Matching a nanobody to a mixed greasy and charged patch on an ankyrin repeat protein

The target is a three-repeat ankyrin protein from Enterobacterales, a fold that often serves as a surface for gripping other proteins. The site poses an awkward chemical problem. It offers plenty of nonpolar surface (Phe84, Phe85, Phe107, Met109, Met144, Ile147, Trp168), but charges are threaded through it: Arg114, Arg148 and Arg149 on one hand, Glu49, Asp78 and Asp137 on the other. A binder has to cover the greasy parts without stranding a charge or a polar group. Every structure here, and every verdict of better, worse or unchanged, is a computed estimate and not a measurement.

The target sequence: MSIILNKVKAFTNTKENRIEKLLFSNDIDLVKRVLITHPDINLNFINDEGKTALFGADYLKAEALINAGININAKDKDGNTALFFSDYMTSNLLLNKGANVNHRNNFGMTAIFRADRSKASLLIKAGARVNFKSHVDNTTALQMAYIRRDEAVMTVLIEAGADIHHNWRGYSAHAKAFMTTINERQAA

The binder is a nanobody, and its residues are numbered straight along the chain, not by an antibody scheme. The starting sequence: EVQLVESGGGLVQTGGSLRLSCTASGSISSFDFMGWYRQVPGTQYELVAGIYGDGITLYEDSVKGRFTISRDNAKNTLYLQMNSLKPEDTGMYYCAGFDLELMRFSWGQGTQVTVSS

In silico complex, binder last:
Amino acid sequence: MSIILNKVKAFTNTKENRIEKLLFSNDIDLVKRVLITHPDINLNFINDEGKTALFGADYLKAEALINAGININAKDKDGNTALFFSDYMTSNLLLNKGANVNHRNNFGMTAIFRADRSKASLLIKAGARVNFKSHVDNTTALQMAYIRRDEAVMTVLIEAGADIHHNWRGYSAHAKAFMTTINERQAA
Amino acid sequence: EVQLVESGGGLVQTGGSLRLSCTASGSISSFDFMGWYRQVPGTQYELVAGIYGDGITLYEDSVKGRFTISRDNAKNTLYLQMNSLKPEDTGMYYCAGFDLELMRFSWGQGTQVTVSS
Repeated sequence: MSIILNKVKAFTNTKENRIEKLLFSNDIDLVKRVLITHPDINLNFINDEGKTALFGADYLKAEALINAGININAKDKDGNTALFFSDYMTSNLLLNKGANVNHRNNFGMTAIFRADRSKASLLIKAGARVNFKSHVDNTTALQMAYIRRDEAVMTVLIEAGADIHHNWRGYSAHAKAFMTTINERQAA
Repeated sequence: EVQLVESGGGLVQTGGSLRLSCTASGSISSFDFMGWYRQVPGTQYELVAGIYGDGITLYEDSVKGRFTISRDNAKNTLYLQMNSLKPEDTGMYYCAGFDLELMRFSWGQGTQVTVSS
């Protein structure tokens, strides 16, 4: 009997433990074994943040959960999906398997609002709209990139048609100045 | 998971001052943005003042020169110094923090500010 199977048996013998909690493990061999030994497991089980095991999963764990039929577009307590938090490779997998690239959380934000350069490019290629305004302060993904001082993401968003004229408390002047800098660098 | 608790509200006459405090149950340095919002019942929330993780501040035009936002990371506390108060400043004031990594807003329960004419 494998060490993994013994861990599953030991876990399920406690009154206060749910077998579904093992799906949140970073041990992919444990997660795969649980999926095999408990084919009727509740993949929609959520933690205290309202997150399924798909949230924050690396590529291999995400693939195993998706093949088992986990809801790719499940929402946490803030309305986020796993696509909001995934790295580049896992984001590509999620998008290919039906993740909604334009899903808006409870704040009206999409996954592109926090994406780095490579993920932002991936999301745009998958059809991400870049001009959604949050419900909180009408911020856009471009303004979030500016707040982070992430010029690479700003460049990707502007090249994809991000609105540099949206004036949120003077922000549009900063966006116009940055666009001038991009144009000067390209001309040189 | 970070809890925010506001204090310092109250009743004050026109021209008076109040200092609002917002104490966090955890480190406020984890927030990319913190702000004070106000609401008159039946109206939308209005961002009054904000402060970004790098220290840059924002103010609603109607409060510029009268209000000052600041933070003390050692005390995990956000402040709003409100001077030259006007009746139109009356409302419920909420402290909020946004963690971009978690894609989560944390909100306090609010503190009432009432400015009598």

In the starting model, the CDR3 of the binder does much of the work. Its Phe98 sits on target Met109, Leu100 on Arg114, Met144 and Arg148, Met103 on Phe84 and Phe85, and Phe105 on Phe107 and Val136. Glu101 pairs with Arg114, and Arg104 with Glu49 and Asp78. From CDR2, Tyr52 and Leu58 reach Trp168, while Asp54 pairs with Arg149. Each variant below is compared with the template, meaning the best design so far.

1. The first variant carries two CDR3 substitutions, Glu101→His and Arg104→Ser. It is about as likely to bind as the template, by the model, so the template stays. Glu101 starts with a salt bridge to target Arg114, and His101 replaces it with a hydrogen bond to the same residue; the backbone hydrogen bond there survives. Arg104 starts with salt bridges to Glu49 and Asp78 but also lies near the like charge of Lys51, whereas Ser104 keeps only a hydrogen bond to Asp78. Perhaps shedding that repulsion helps pay for the lost salt bridges, though with two substitutions at once the balance can't be divided between them.

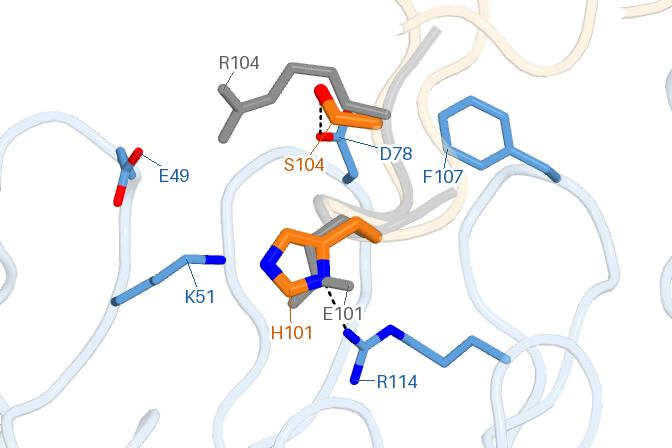
Glu101→His and Arg104→Ser near target residues Glu49, Lys51, Asp78, Phe107 and Arg114, with the old side chains in gray, the new ones in orange and the target in blue. These views use one predicted model apiece and draw its polar contacts as dashes; the discussion ignores those that don't recur across predictions.

2. Next is Glu101→Asp alone, which shortens the side chain and keeps its negative charge. The model sees no real difference in the likelihood of binding, and the template is again unchanged. Glu101 pairs with target Arg114; Asp101 pairs with Arg148 instead, while its backbone still hydrogen-bonds to Arg114. One salt bridge is exchanged for another, which probably explains the tie.

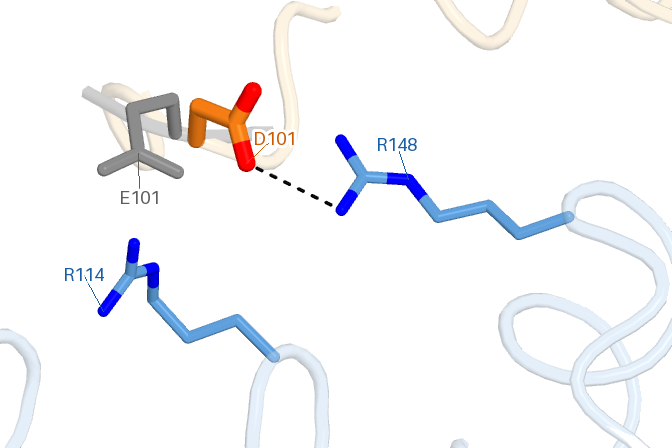
Glu101→Asp beside target residues Arg114 and Arg148.

3. This variant makes one CDR3 substitution, Phe98→Tyr. It is more likely to bind, by the model, and becomes the new template. Phe98 rests on target Met109. Tyr98 keeps an aromatic ring, now against Met144, and adds a hydrogen bond to Asp137. Around it, Phe33 of the binder gains contact with Trp168, while Tyr52 loses its own contact there and the backbone hydrogen bond from Glu101 to Arg114 disappears. The likely reason for the gain is the added hydroxyl, which gives the acidic Asp137 a polar partner that Phe can't provide.

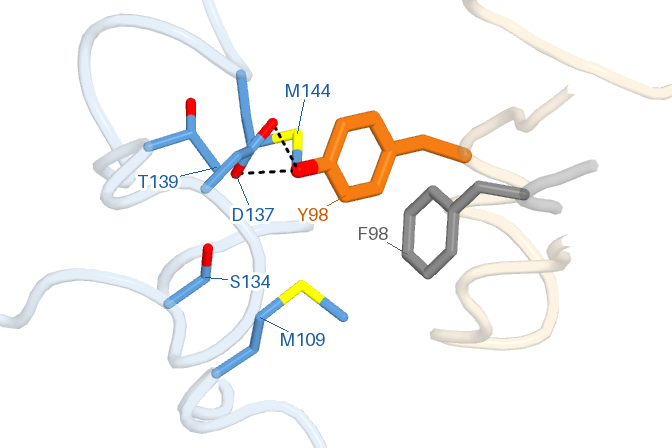
Phe98→Tyr with target residues Met109, Ser134, Asp137, Thr139 and Met144.

4. Two substitutions come together here: Asp32→Asn in CDR1 and Tyr98→Gly in CDR3. The variant is far less likely to bind, by the model, and is dropped. In the template, Asp32 forms a salt bridge with target Arg148, and Tyr98 holds Asp137 and Met144. Neither Asn32 nor Gly98 keeps a steady contact with the target, and the whole binder settles in a shifted pose, in which Leu100 also lets go of Arg114 and Arg148. Removing a charge and an aromatic side chain together plausibly leaves too little to hold the original arrangement, but the pair doesn't show which loss matters more.

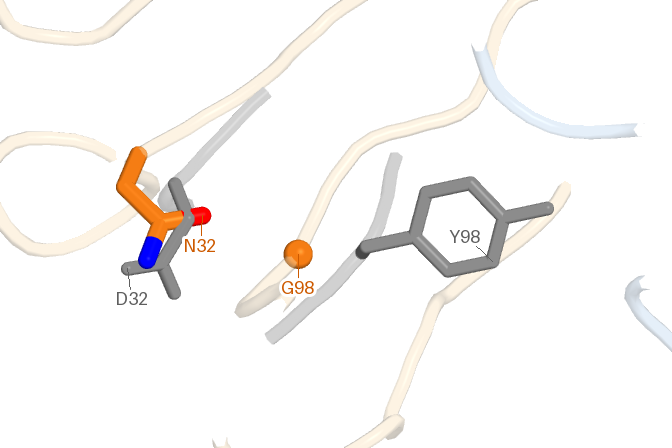
Asp32→Asn and Tyr98→Gly, with the old binder laid onto the new pose and no target residue close enough to be drawn.

5. Now Phe33→Val in CDR1 is combined with Met103→Trp in CDR3. The result is less likely to bind, by the model, so the template holds. Phe33 lies against target Trp168, and the smaller Val33 manages only a marginal touch on Asp137. Trp103, by contrast, touches more than Met103 did: it keeps Phe84, Phe85, Met109 and Arg114 and adds Ala111 and Phe113. Yet the pose shifts, costing Tyr98 its contact with Met144 and Leu100 its hold on Arg114 and Arg148. A bulky Trp may gain local contact at the expense of the rest of the loop, although Val33 could share the blame.

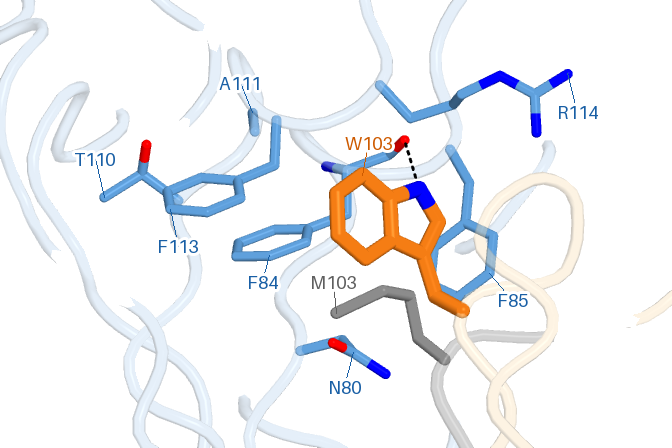
Met103→Trp among target residues Asn80, Phe84, Phe85, Thr110, Ala111, Phe113 and Arg114.

6. Here Phe33→Trp is the only substitution. By the model, this variant is also less likely to bind than the template. Phe33 packs against target Trp168; Trp33 finds no steady contact, and the pose moves. Trp is as aromatic as Phe but larger, so the probable trouble is size.

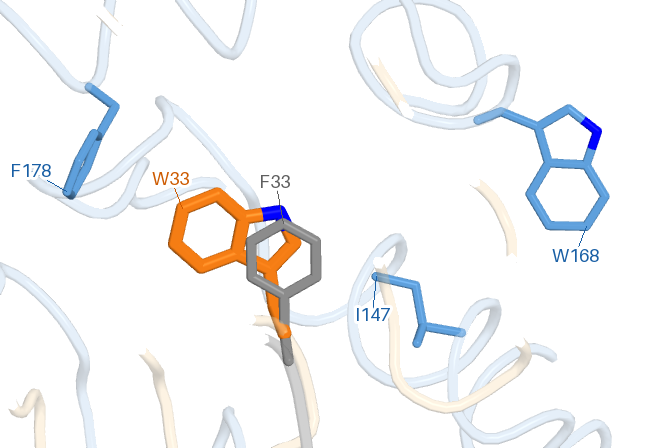
Phe33→Trp with target residues Ile147, Trp168 and Phe178.

7. This variant pairs Asp54→Asn in CDR2 with Glu101→Asp in CDR3. It is far more likely to bind, by the model, and takes over as the template. Asp54 is by now only grazing target Arg149, while Asn54 packs on Ile147. Asp101 moves its salt bridge from Arg114 to Arg148 and regains the backbone hydrogen bond to Arg114. Nearby, Asp32 now also touches Met144, and the side chain of Tyr37 hydrogen-bonds to the backbone of Val136. A plausible factor is that neutral Asn suits a spot beside nonpolar Ile147 better than a charged Asp with no firm partner. Glu101→Asp was neutral by itself in the starting design, but the template has changed since, so the credit belongs to the pair.

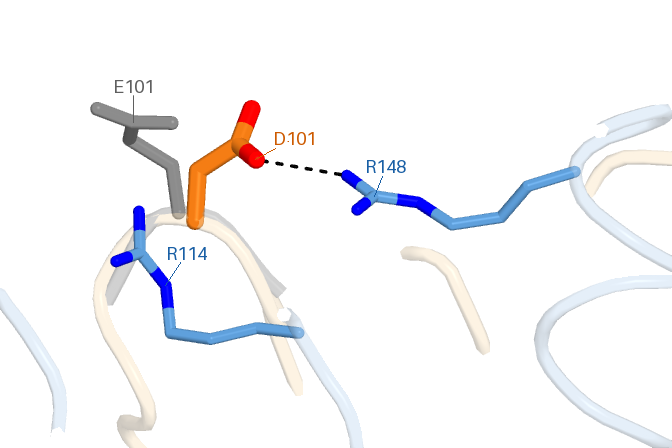
Glu101→Asp, seen with target residues Arg114 and Arg148.

8. The substitutions are Asp101→Glu, which restores the original residue, and Phe105→Ile, both in CDR3. The variant is far less likely to bind, by the model, and the template stands. Glu101 returns its salt bridge to target Arg114 and gives up Arg148, though the backbone hydrogen bond remains. Ile105 touches the same Phe107 and Val136 that Phe105 did. Contacts from Asp32 to Met144 and from Asn54 to Ile147 also vanish. Giving up the charge pairing with Arg148 may contribute, but the contacts don't account for so large a drop, nor do they separate the two substitutions.

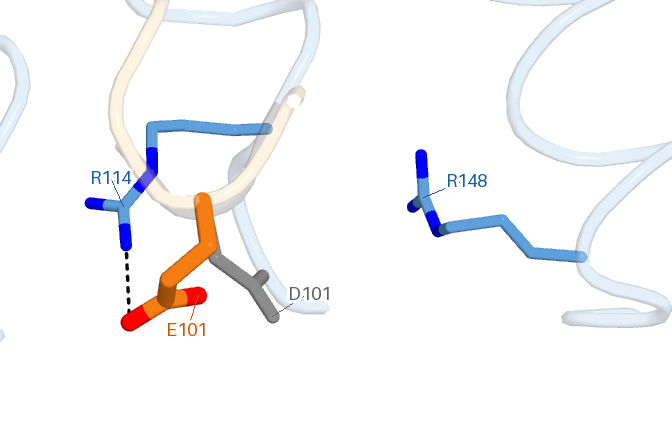
Asp101→Glu beside target residues Arg114 and Arg148.

9. Asp32→Asn returns, this time with Tyr98→Phe. By the model, the double variant is less likely to bind, and the template is kept. Asp32 touches target Met144 and pairs with Arg148; Asn32 has no steady contact. Tyr98 spans Met109, Val136, Asp137 and Met144 and hydrogen-bonds to Asp137, whereas Phe98 covers only Phe107 and Met109. Asp101 loses its salt bridge with Arg148 as well. The simplest reading is lost polar pairing, with a charge gone at one position and a hydroxyl at the other.

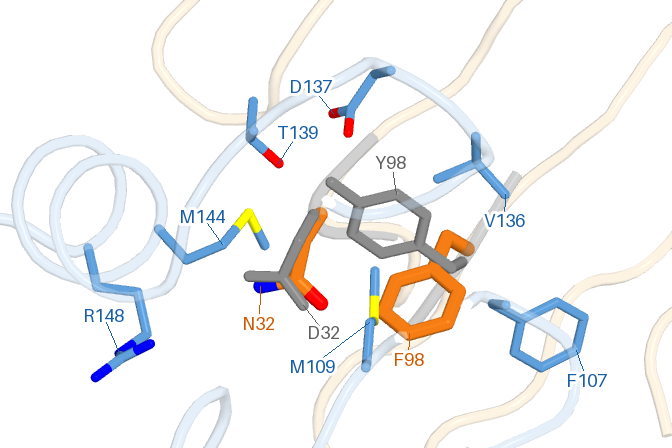
Asp32→Asn and Tyr98→Phe near target residues Phe107, Met109, Val136, Asp137, Thr139, Met144 and Arg148.

10. A single CDR1 substitution follows, Asp32→Glu, with the same charge on a longer side chain. Even so, the variant is far less likely to bind, by the model, and doesn't replace the template. Asp32 holds target Arg148 in a salt bridge and touches Met144, but Glu32 merely brushes Ile147 and Arg148. The salt bridge from Asp101 to Arg148 goes too. Since the charge is unchanged, the extra length is the likely culprit.

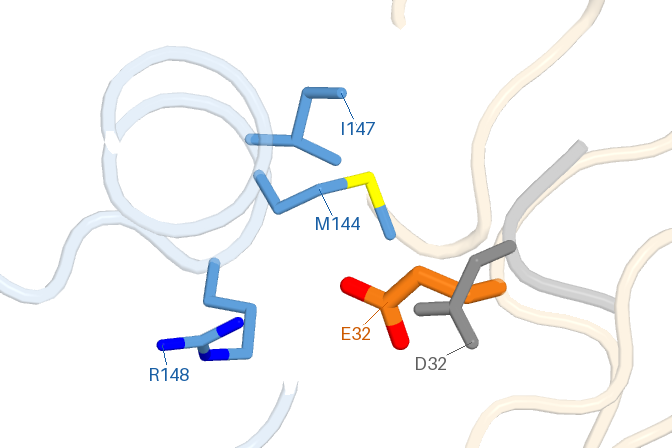
Asp32→Glu with target residues Met144, Ile147 and Arg148.

11. Phe33→Arg puts a positive charge in CDR1. The model rates this variant less likely to bind, and the template stays in place. That is odd on paper, because Phe33 touches only target Asp137, whereas Arg33 makes a salt bridge with Asp137, hydrogen bonds to Thr139 and Tyr171, and contact with Ile147. On the other side of the ledger, Asp32 loses Met144, Leu47 loses Asp137, and the side chain of Tyr37 gives up the Val136 backbone for Asp137. The contacts don't clearly explain the verdict; they only show that a fuller set at one position needn't mean a better predicted binder.

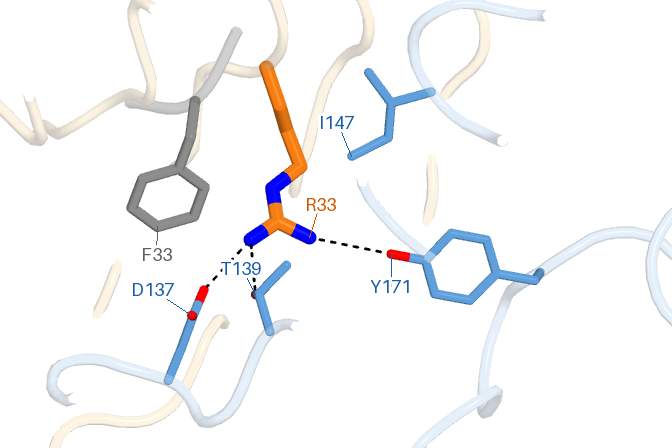
Phe33→Arg beside target residues Asp137, Thr139, Ile147 and Tyr171.

12. Tyr98→Phe is now tried alone, which amounts to removing one hydroxyl. The variant is less likely to bind, by the model, and the template survives. Tyr98 hydrogen-bonds to target Asp137 and touches Met109, Val136 and Met144; Phe98 keeps Met109, picks up Phe107 and loses the others. Phe33 and Leu47 also come away from Asp137. This mirrors the earlier Phe98→Tyr result, and the missing hydrogen bond to Asp137 is the natural explanation both times.

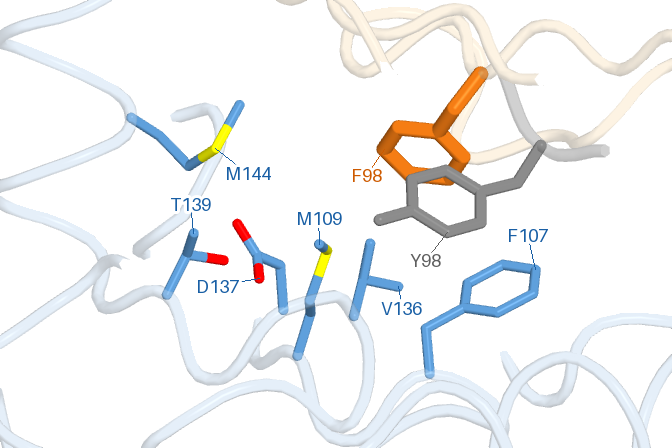
Tyr98→Phe among target residues Phe107, Met109, Val136, Asp137, Thr139 and Met144.

13. In CDR2, Tyr52→Lys trades an aromatic side chain for a charged, flexible one. By the model, the variant is less likely to bind, so nothing is carried forward. Tyr52 hydrogen-bonds to target Asp137 and Trp168 and packs on Ile147 and Trp168. Lys52 earns a salt bridge with Asp137 and a hydrogen bond to Thr139, and it still reaches Ile147, but Trp168 is abandoned. Losing an aromatic partner for Trp168 probably outweighs the new charge pairing.

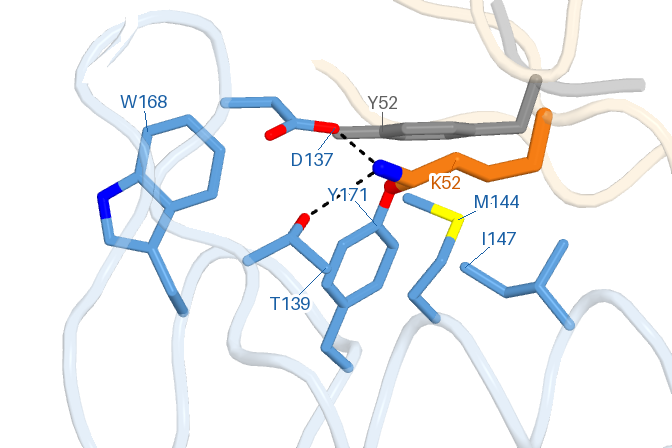
Tyr52→Lys with target residues Asp137, Thr139, Met144, Ile147, Trp168 and Tyr171.

14. Phe105→Tyr adds a hydroxyl at the end of CDR3. The variant is less likely to bind, by the model, and the template is unchanged. Phe105 and Tyr105 touch the same two target residues, Phe107 and Val136, so the contacts themselves reveal no loss. A likely reason is that the hydroxyl finds no hydrogen bond in this nonpolar spot.

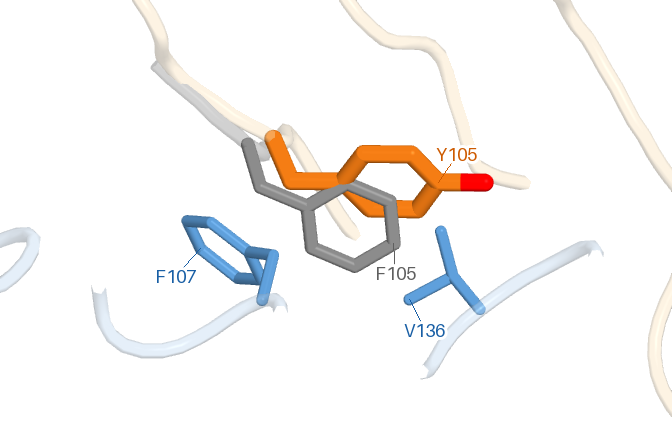
Phe105→Tyr against target residues Phe107 and Val136.

15. The last variant brings two methionines, Phe33→Met in CDR1 and Phe105→Met in CDR3. It is more likely to bind, by the model, and becomes the template. Met105 covers target Phe107 and Val136 just as Phe105 did, while Met33 only grazes Asp137, which Phe33 had packed against. The contacts therefore don't explain the gain. Both new side chains are nonpolar and flexible, which may help them settle, but neither can be credited separately.

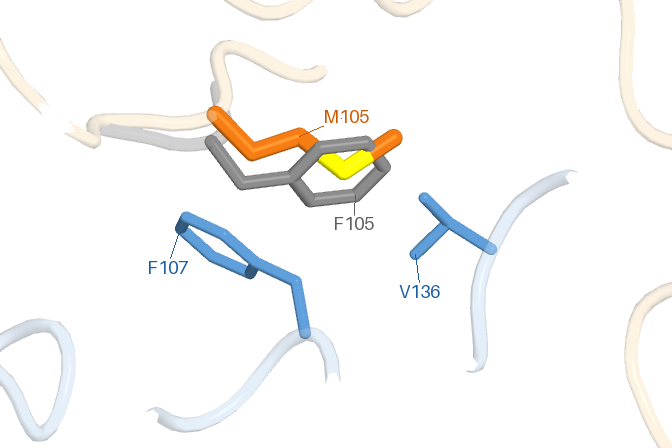
Phe105→Met against target residues Phe107 and Val136.

This last template is the best design overall, and by the model it is far more likely to bind than the starting one. It differs by Phe33→Met, Asp54→Asn, Phe98→Tyr, Glu101→Asp and Phe105→Met. The final sequence: EVQLVESGGGLVQTGGSLRLSCTASGSISSFDMMGWYRQVPGTQYELVAGIYGNGITLYEDSVKGRFTISRDNAKNTLYLQMNSLKPEDTGMYYCAGYDLDLMRMSWGQGTQVTVSS

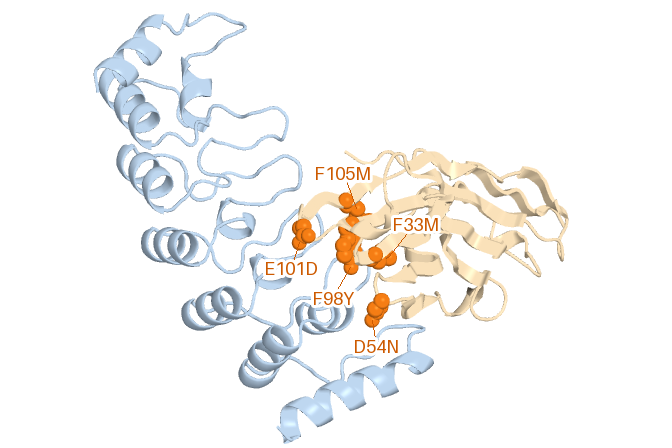
The whole final complex, with the target in pale blue, the binder in pale orange and the side chains that differ from the start as orange spheres.

What does this target want from a binder? The clearest answer is at position 98, where the predictions favor Tyr: it combines an aromatic ring with a hydrogen bond to target Asp137, and Phe comes out behind it in both direct comparisons. At position 32 they favor a short acid facing Arg148. Glu is much worse there, while Asn appears only alongside changes at 98, so its own cost is unknown. At position 52 they favor Tyr, which serves Trp168 and Asp137 together; Lys does not make up for the lost ring.

Position 105 faces Phe107 and Val136 and seems to want a nonpolar side chain without a hydroxyl. Met looks promising but arrived with Met33, and Ile fared badly only in company with Glu101. Position 33 tolerates neither Trp nor Arg well, and the case for Met rests on that same pair. Asp101, which reaches Arg148, is neutral alone in the starting design and part of a large gain with Asn54, so those two are best kept together until they are tested apart.

Met103 covers Phe84 and Phe85, and its only replacement, Trp, did poorly in a pair. Arg104 pairs with Glu49 and Asp78, yet swapping it for Ser along with a change at 101 cost nothing, so it isn't shown to be essential. Leu100, Ile56 and Leu58 add nonpolar cover in the final model but were never varied.

The things to avoid, as far as these predictions go, are lengthening the acid at 32, dropping the hydroxyl at 98, adding one at 105, and choosing a side chain just because it makes more contacts. Arg33 and Trp103 both do that, and both sit in variants that are predicted to bind less well.